Side-chain swaps in a minibinder against a Fis family regulator

The target was a Fis family transcriptional regulator from the Telluria group of bacteria, or possibly one domain of it.

Target sequence: MPATSKPRKKYRRGRVNVPMTAPAHRRLALELHLAVEALVLAPSPETYNTLTKMLAALATAGLACEALDIANNTMDAIVSRFERVGKVGLKDEESTALRRAVASLDGRMVRLPVNKLAEAVAQIEVYFAAAGVAGAA

The starting design was a helical minibinder of 79 residues: MFERFILLLMDDEFIEAAEKNEELYEEIVEILEEADEEDKADIVEAAYEIIEIAYKNHIKPSKEDFLEILEKARRKRRQ

Predicted complex (target, then binder):
Amino acid sequence: MPATSKPRKKYRRGRVNVPMTAPAHRRLALELHLAVEALVLAPSPETYNTLTKMLAALATAGLACEALDIANNTMDAIVSRFERVGKVGLKDEESTALRRAVASLDGRMVRLPVNKLAEAVAQIEVYFAAAGVAGAA
Amino acid sequence: MFERFILLLMDDEFIEAAEKNEELYEEIVEILEEADEEDKADIVEAAYEIIEIAYKNHIKPSKEDFLEILEKARRKRRQ
Repeated sequence: MPATSKPRKKYRRGRVNVPMTAPAHRRLALELHLAVEALVLAPSPETYNTLTKMLAALATAGLACEALDIANNTMDAIVSRFERVGKVGLKDEESTALRRAVASLDGRMVRLPVNKLAEAVAQIEVYFAAAGVAGAA
Repeated sequence: MFERFILLLMDDEFIEAAEKNEELYEEIVEILEEADEEDKADIVEAAYEIIEIAYKNHIKPSKEDFLEILEKARRKRRQ
């Protein structure tokens, strides 16, 4: 029933940046922390993909920092290992690096405009849907 | 999980639940970061459960509610 849901709060689109509120920040950061823990505690293609999509959304929304570079490099190592051996696994140093990176990203993501993050998330969904067409999800 | 990330940006009901519970979510992150490795799984499970309860029932759970859920998860795993 998507056509009948009306926003209770004004949703802003376009070029005007909408600041991320403290409550929105805290809730989005919680999802990021839960995603990294889920990957560390239960490595799988699903937990890997969840975190990689969140990191991609942050990058697409304009976040650029060393923590994001470290997280992405770590995720690249994990997927490269998966391609060689057929399973998602993390080394201890990779788990530590991801947890530290997420703690830093928590503090940095508050500066992202919420409308830019929403746009980024939509772009990530389109990208992953297109990538999945050839391989079937 | 990524779906919740999307809903927080697109769905007013998810945003409203987040706005009511800012302090609780901050405390959950602190508990998670300080926990021993073997406790983290229970905390993640409890966090997902309290998030669902807050959204589904349109309520503001307390820290005590979260800790009760967490303790139930701990007892279940120890059995």

The site was almost entirely helical. It combined nonpolar side chains, including Leu28, Leu30, Leu34, Leu41, Met54 and Val121, with polar ones such as Arg27, Glu31, His33 and Arg99. The binder's first helix lay against the target's Leu28, Met54 and Val121, its second followed the stretch from Ala22 to Glu37, and its third crossed Leu34 and reached Leu41 and Arg99.

All structures and binding effects described here were computed, and none was measured. Each mutant carried one swap made on the running best, initially the starting design, and was judged against it.

1. Swapping glutamate 33 to leucine, in the binder's second helix, gave a mutant that outperformed the starting design in silico. Both side chains rested against the target's His33, so the partner stayed the same while the chemistry changed. Leucine probably offered the histidine ring a better nonpolar surface, with no charge to strip of water. This mutant became the running best.

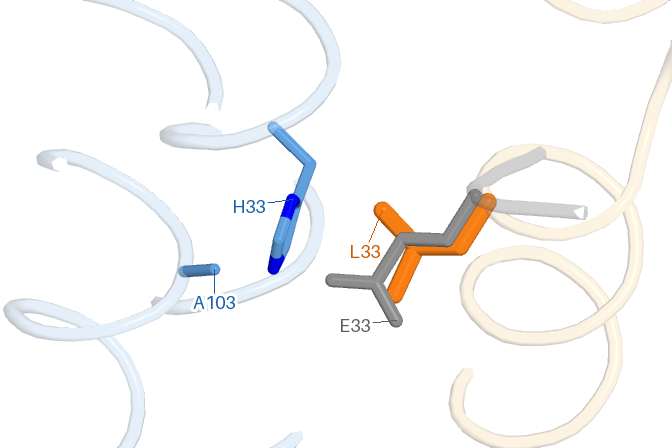
Glutamate 33 (old side chain, gray) to leucine (new, orange), with the target's His33 and Ala103 in blue. Here and below, any dashes link polar atoms that lie close in one sampled model; the text counts only contacts that most of the models share.

2. Changing alanine 18 to leucine, also in the second helix, left the design about as likely to bind, by the model. The leucine kept alanine's contact with the target's Arg27 and reached Ala24 too. Elsewhere, binder Leu9 gained target Val114, while binder Phe2 lost target Lys53 and Ile124. Gains and losses may have cancelled, and the swap was not kept.

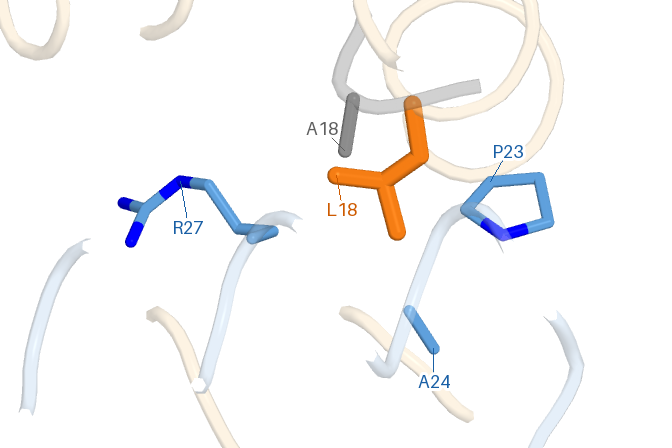
Alanine 18 to leucine, beside the target's Pro23, Ala24 and Arg27.

3. The mutant with glutamate 37 changed to aspartate, in the third helix, performed on a par with the running best in silico. The shorter acid preserved the salt bridge to the target's Arg99 and also touched its Leu41. Either chain length evidently could bring a carboxylate to the arginine. Glutamate was retained.

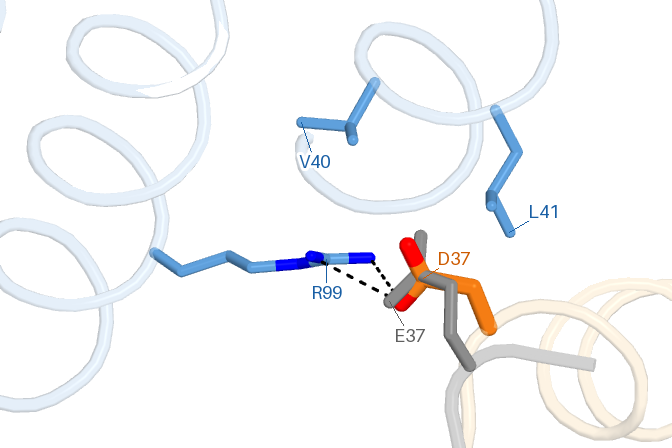
Glutamate 37 to aspartate, with target residues Val40, Leu41 and Arg99.

4. Swapping the same glutamate 37 to valine made the design far less likely to bind, by the model. Valine has no charge to pair with the target's Arg99, and the mutant could not be placed reliably on the target. Since aspartate had been tolerated, loss of the salt bridge was a plausible cause. The swap was dropped.

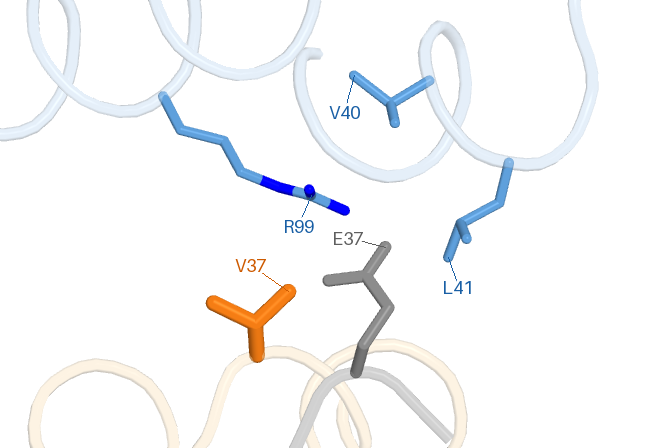
Glutamate 37 to valine, shown with the target's Val40, Leu41 and Arg99.

5. With methionine 1 changed to isoleucine, in the loop that begins the binder, the mutant underperformed in silico. Methionine had only grazed the target's Glu31, Glu46, Thr50 and Met54, whereas isoleucine settled against Thr50. That closer contact did not explain the decline. Methionine stayed.

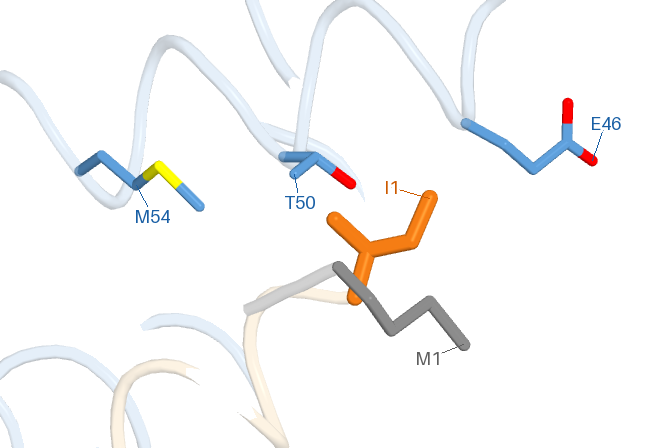
Methionine 1 to isoleucine, near the target's Glu46, Thr50 and Met54.

6. The swap of lysine 40 to tryptophan, in the third helix, underperformed by a wide margin in silico and was discarded. Lysine had lain against the target's Leu41 and Arg99, despite sharing the arginine's positive charge. Removing that apparent repulsion might have seemed helpful, but no dependable bound structure emerged. The rigid ring presumably could not stand in for something the flexible, charged lysine supplied.

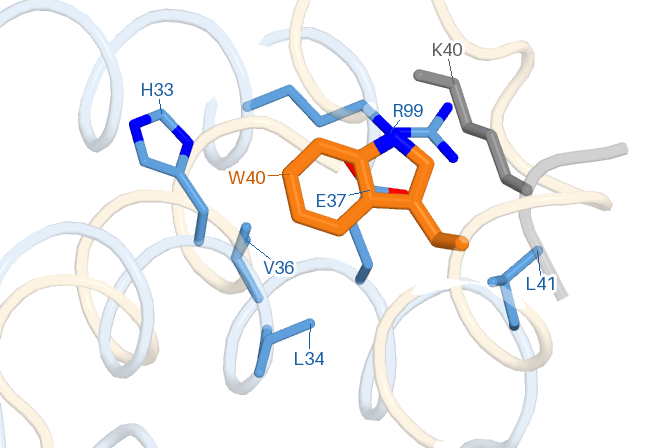
Lysine 40 to tryptophan, overlaid on the earlier design's pose, with target residues including Glu37, Leu41 and Arg99.

7. Changing lysine 40 to glycine left the design much less likely to bind, by the model. No side chain remained to meet the target's Leu41 and Arg99, and the binder's placement became uncertain. Glycine also tends to destabilize helices. Excess bulk could not account for both results at this position, which pointed to a role for lysine itself, and it was retained.

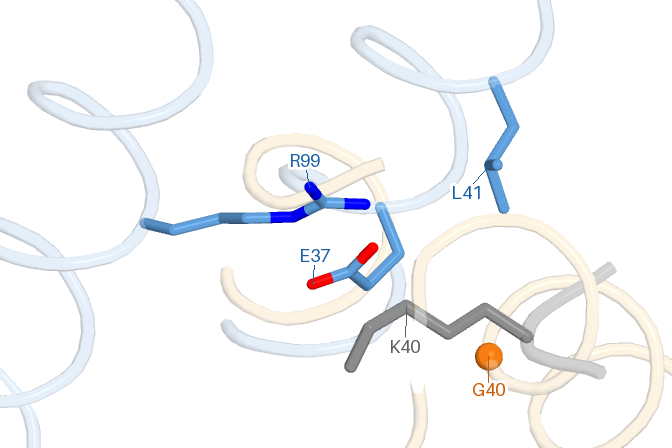
Lysine 40 to glycine, superimposed on the earlier pose beside the target's Glu37, Leu41 and Arg99.

8. Alanine 47 to valine, further along the third helix, underperformed in silico. Alanine had touched the target's Leu34, and valine reached Leu30 as well, but the binder's Ile28 and Ile51 both lost contact with Leu30. The branched side chain seemed to displace neighbours that already fitted, so that one new contact came at the expense of others. The swap was not kept.

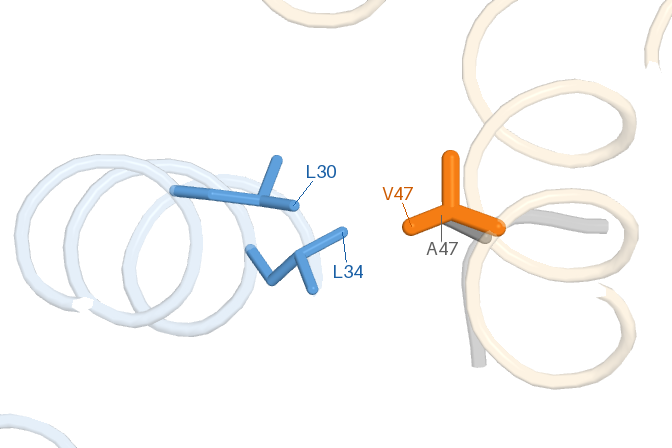
Alanine 47 to valine, with the target's Leu30 and Leu34.

9. When isoleucine 51, a helical turn further on, was swapped to phenylalanine, the design became far less likely to bind, by the model. Isoleucine had nestled against the target's Arg27 and Leu30. The mutant gave no trustworthy complex, so crowding by the larger, flat ring could only be inferred. Isoleucine remained.

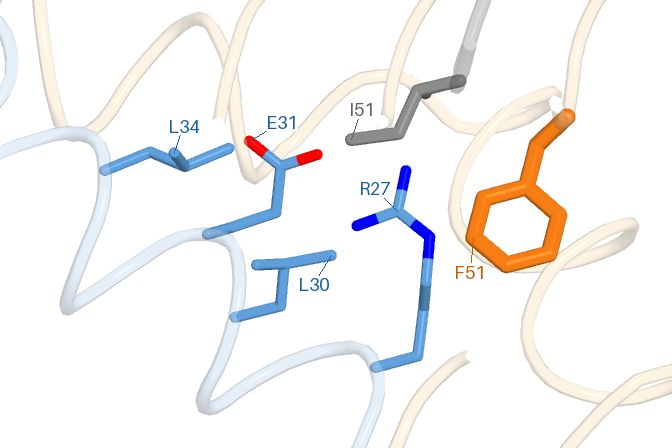
Isoleucine 51 to phenylalanine, overlaid on the earlier pose with the target's Arg27, Leu30, Glu31 and Leu34.

10. A mutant changing the binder's glutamate 37 to arginine underperformed heavily in silico and was set aside. The swap put a positive charge where an acid had paired with the target's Arg99, and the bound arrangement could not be predicted with confidence. As with valine, the missing salt bridge was the likely cause, perhaps compounded here by repulsion.

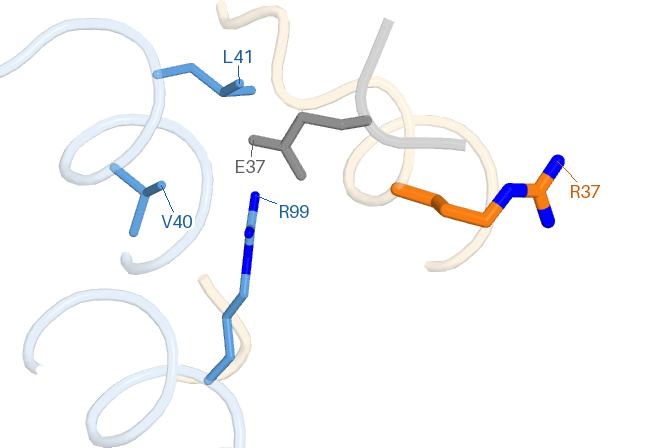
Glutamate 37 to arginine, with the target's Val40, Leu41 and Arg99.

11. By the model, swapping tyrosine 25 to leucine in the second helix made binding much less likely. Tyrosine had spanned the target's Arg27 and Leu30, a pairing well suited to an aromatic ring, which can lie against both arginine and aliphatic groups. The shorter, branched leucine may have been unable to cover both, although no reliable pose was available to show it. Tyrosine stayed.

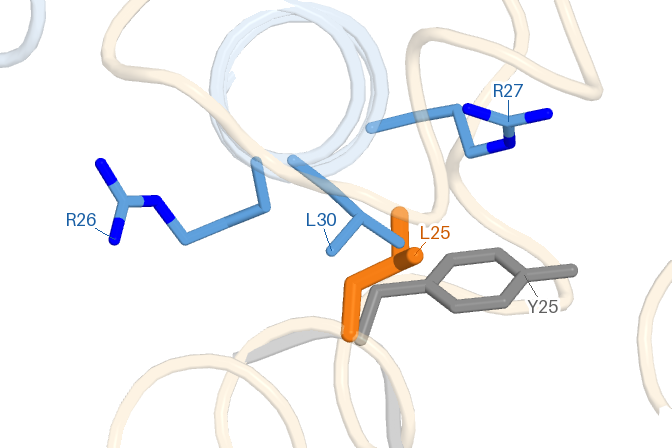
Tyrosine 25 to leucine, placed on the earlier pose by the target's Arg26, Arg27 and Leu30.

12. Changing alanine 41 to leucine, in the third helix, made the design more likely to bind, by the model. Alanine had scarcely reached the target's own Leu41, whereas the new leucine packed against it. The added nonpolar contact apparently outweighed losses nearby: binder Lys40 no longer rested on target Leu41 and Arg99, nor binder Val44 on target Glu37. This mutant, carrying both Leu33 and Leu41, became the running best.

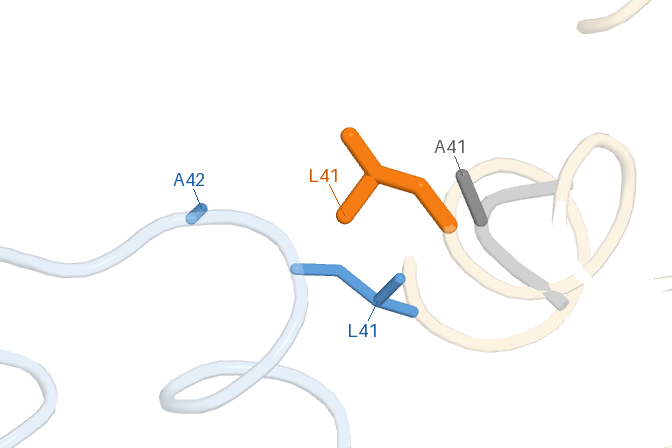
Alanine 41 to leucine, beside the target's Leu41 and Ala42.

13. Leucine 32 to tyrosine, in the second helix, greatly underperformed the new running best in silico. Leucine had fitted against the target's His33 and Glu37, and with tyrosine the model found no convincing placement for the binder. The space may have been too tight for a long aromatic side chain. The swap was dropped.

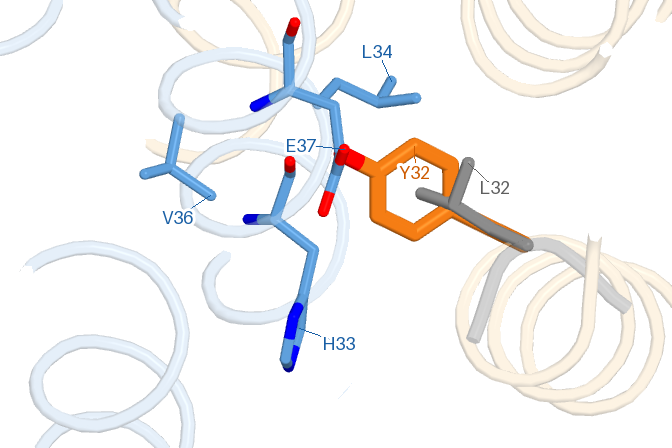
Leucine 32 to tyrosine, overlaid on the earlier pose with the target's His33, Leu34, Val36 and Glu37.

14. With tyrosine 48 swapped to glutamate in the third helix, the design was less likely to bind, by the model. The ring had covered the target's Leu34, which glutamate only brushed. A carboxylate is a poor partner for leucine, and the lost nonpolar cover probably explained the decline. Tyrosine was retained.

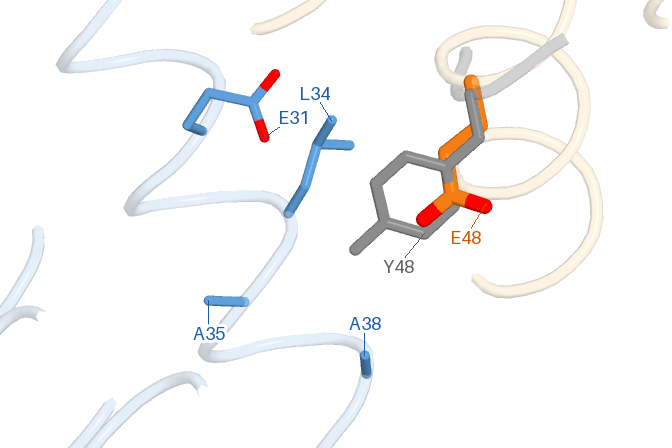
Tyrosine 48 to glutamate, near the target's Glu31, Leu34, Ala35 and Ala38.

15. Swapping lysine 40 to threonine produced a mutant that underperformed sharply in silico. Its bound structure was uncertain, and the earlier contacts explained little, since lysine by now merely sat near the like-charged target Arg99. Lysine favors helices more than threonine does, and it had formed a salt bridge to target Glu37 in mutants 3 and 8, but neither point was established as the cause. Lysine remained.

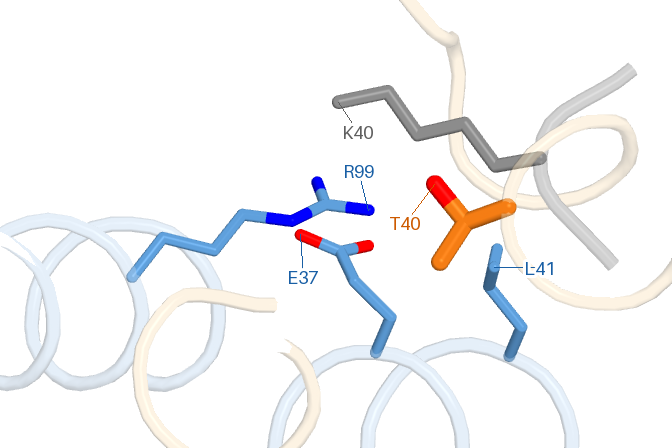
Lysine 40 to threonine, superimposed on the earlier pose with the target's Glu37, Leu41 and Arg99.

16. Tyrosine 25 to methionine underperformed in silico and was not kept. Methionine preserved the contacts with the target's Arg27 and Leu30, although binder Phe2 lost target Glu125. Set beside the larger drop with leucine, this suggested that a long, flexible chain could supply the reach of tyrosine but not its broad aromatic face.

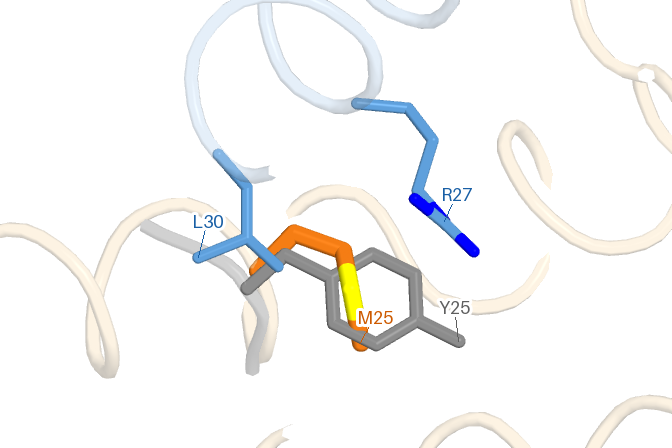
Tyrosine 25 to methionine, with the target's Arg27 and Leu30.

17. Changing the binder's glutamate 37 to glutamine made binding far less likely, by the model. Glutamate had touched the target's Leu41 and paired with its Arg99, while the mutant had no well-defined position on the target. Glutamine has nearly the same shape but no charge, making this the clearest sign that the negative charge mattered. The swap was discarded.

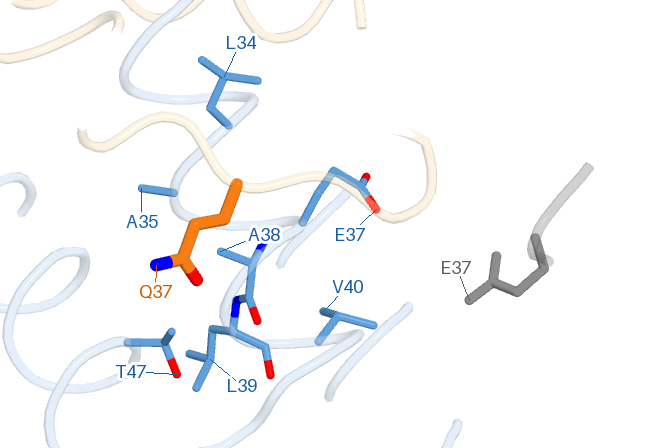
Glutamate 37 to glutamine in the binder, with target residues including Leu34, Glu37, Ala38 and Val40.

18. The mutant with glutamate 19 changed to aspartate, in the second helix, underperformed in silico. Both acids touched the target's Pro23. Elsewhere, binder Glu22 gained target Ala22, and binder Arg4 lost its packing against target Glu31. These shifts gave no clear explanation, though aspartate's weaker preference for helices may have contributed. Glutamate stayed.

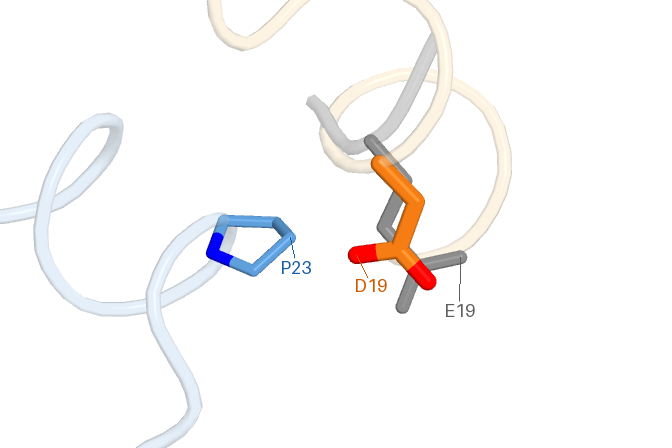
Glutamate 19 to aspartate, beside the target's Pro23.

The overall best was mutant 12, which combined glutamate 33 to leucine with alanine 41 to leucine. It far outperformed the starting design in silico, and its interface was predicted with confidence.

Final sequence: MFERFILLLMDDEFIEAAEKNEELYEEIVEILLEADEEDKLDIVEAAYEIIEIAYKNHIKPSKEDFLEILEKARRKRRQ

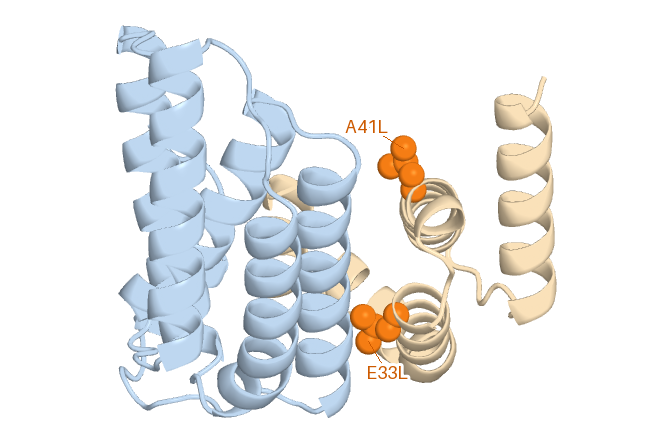
The whole final complex, with the target pale blue, the binder pale orange and the side chains that differ from the start as orange spheres.

The predictions favored a binder that covered the target's helical face with closely fitted nonpolar side chains: leucine at position 33 against target His33, leucine at 41 against target Leu41, tyrosine at 25 across target Arg27 and Leu30, and tyrosine at 48 over target Leu34. They also favored an acid of either length at position 37 to pair with target Arg99, and lysine at 40, for reasons that remained unclear. In the first helix, Phe2, Phe5, Ile6 and Leu9 covered the target patch around Met54 and Val121, and Arg4 paired with target Glu31, although no swap tested these residues.

The model disfavored neutralizing or reversing the charge at binder position 37, giving up the ring at 25 or 48, and adding bulk at Leu32, Ala47 or Ile51. It also preferred Met1 to isoleucine and Glu19 to aspartate. Extra bulk was predicted to help where a small side chain had fallen just short of a nonpolar partner, but not where the packing was already close.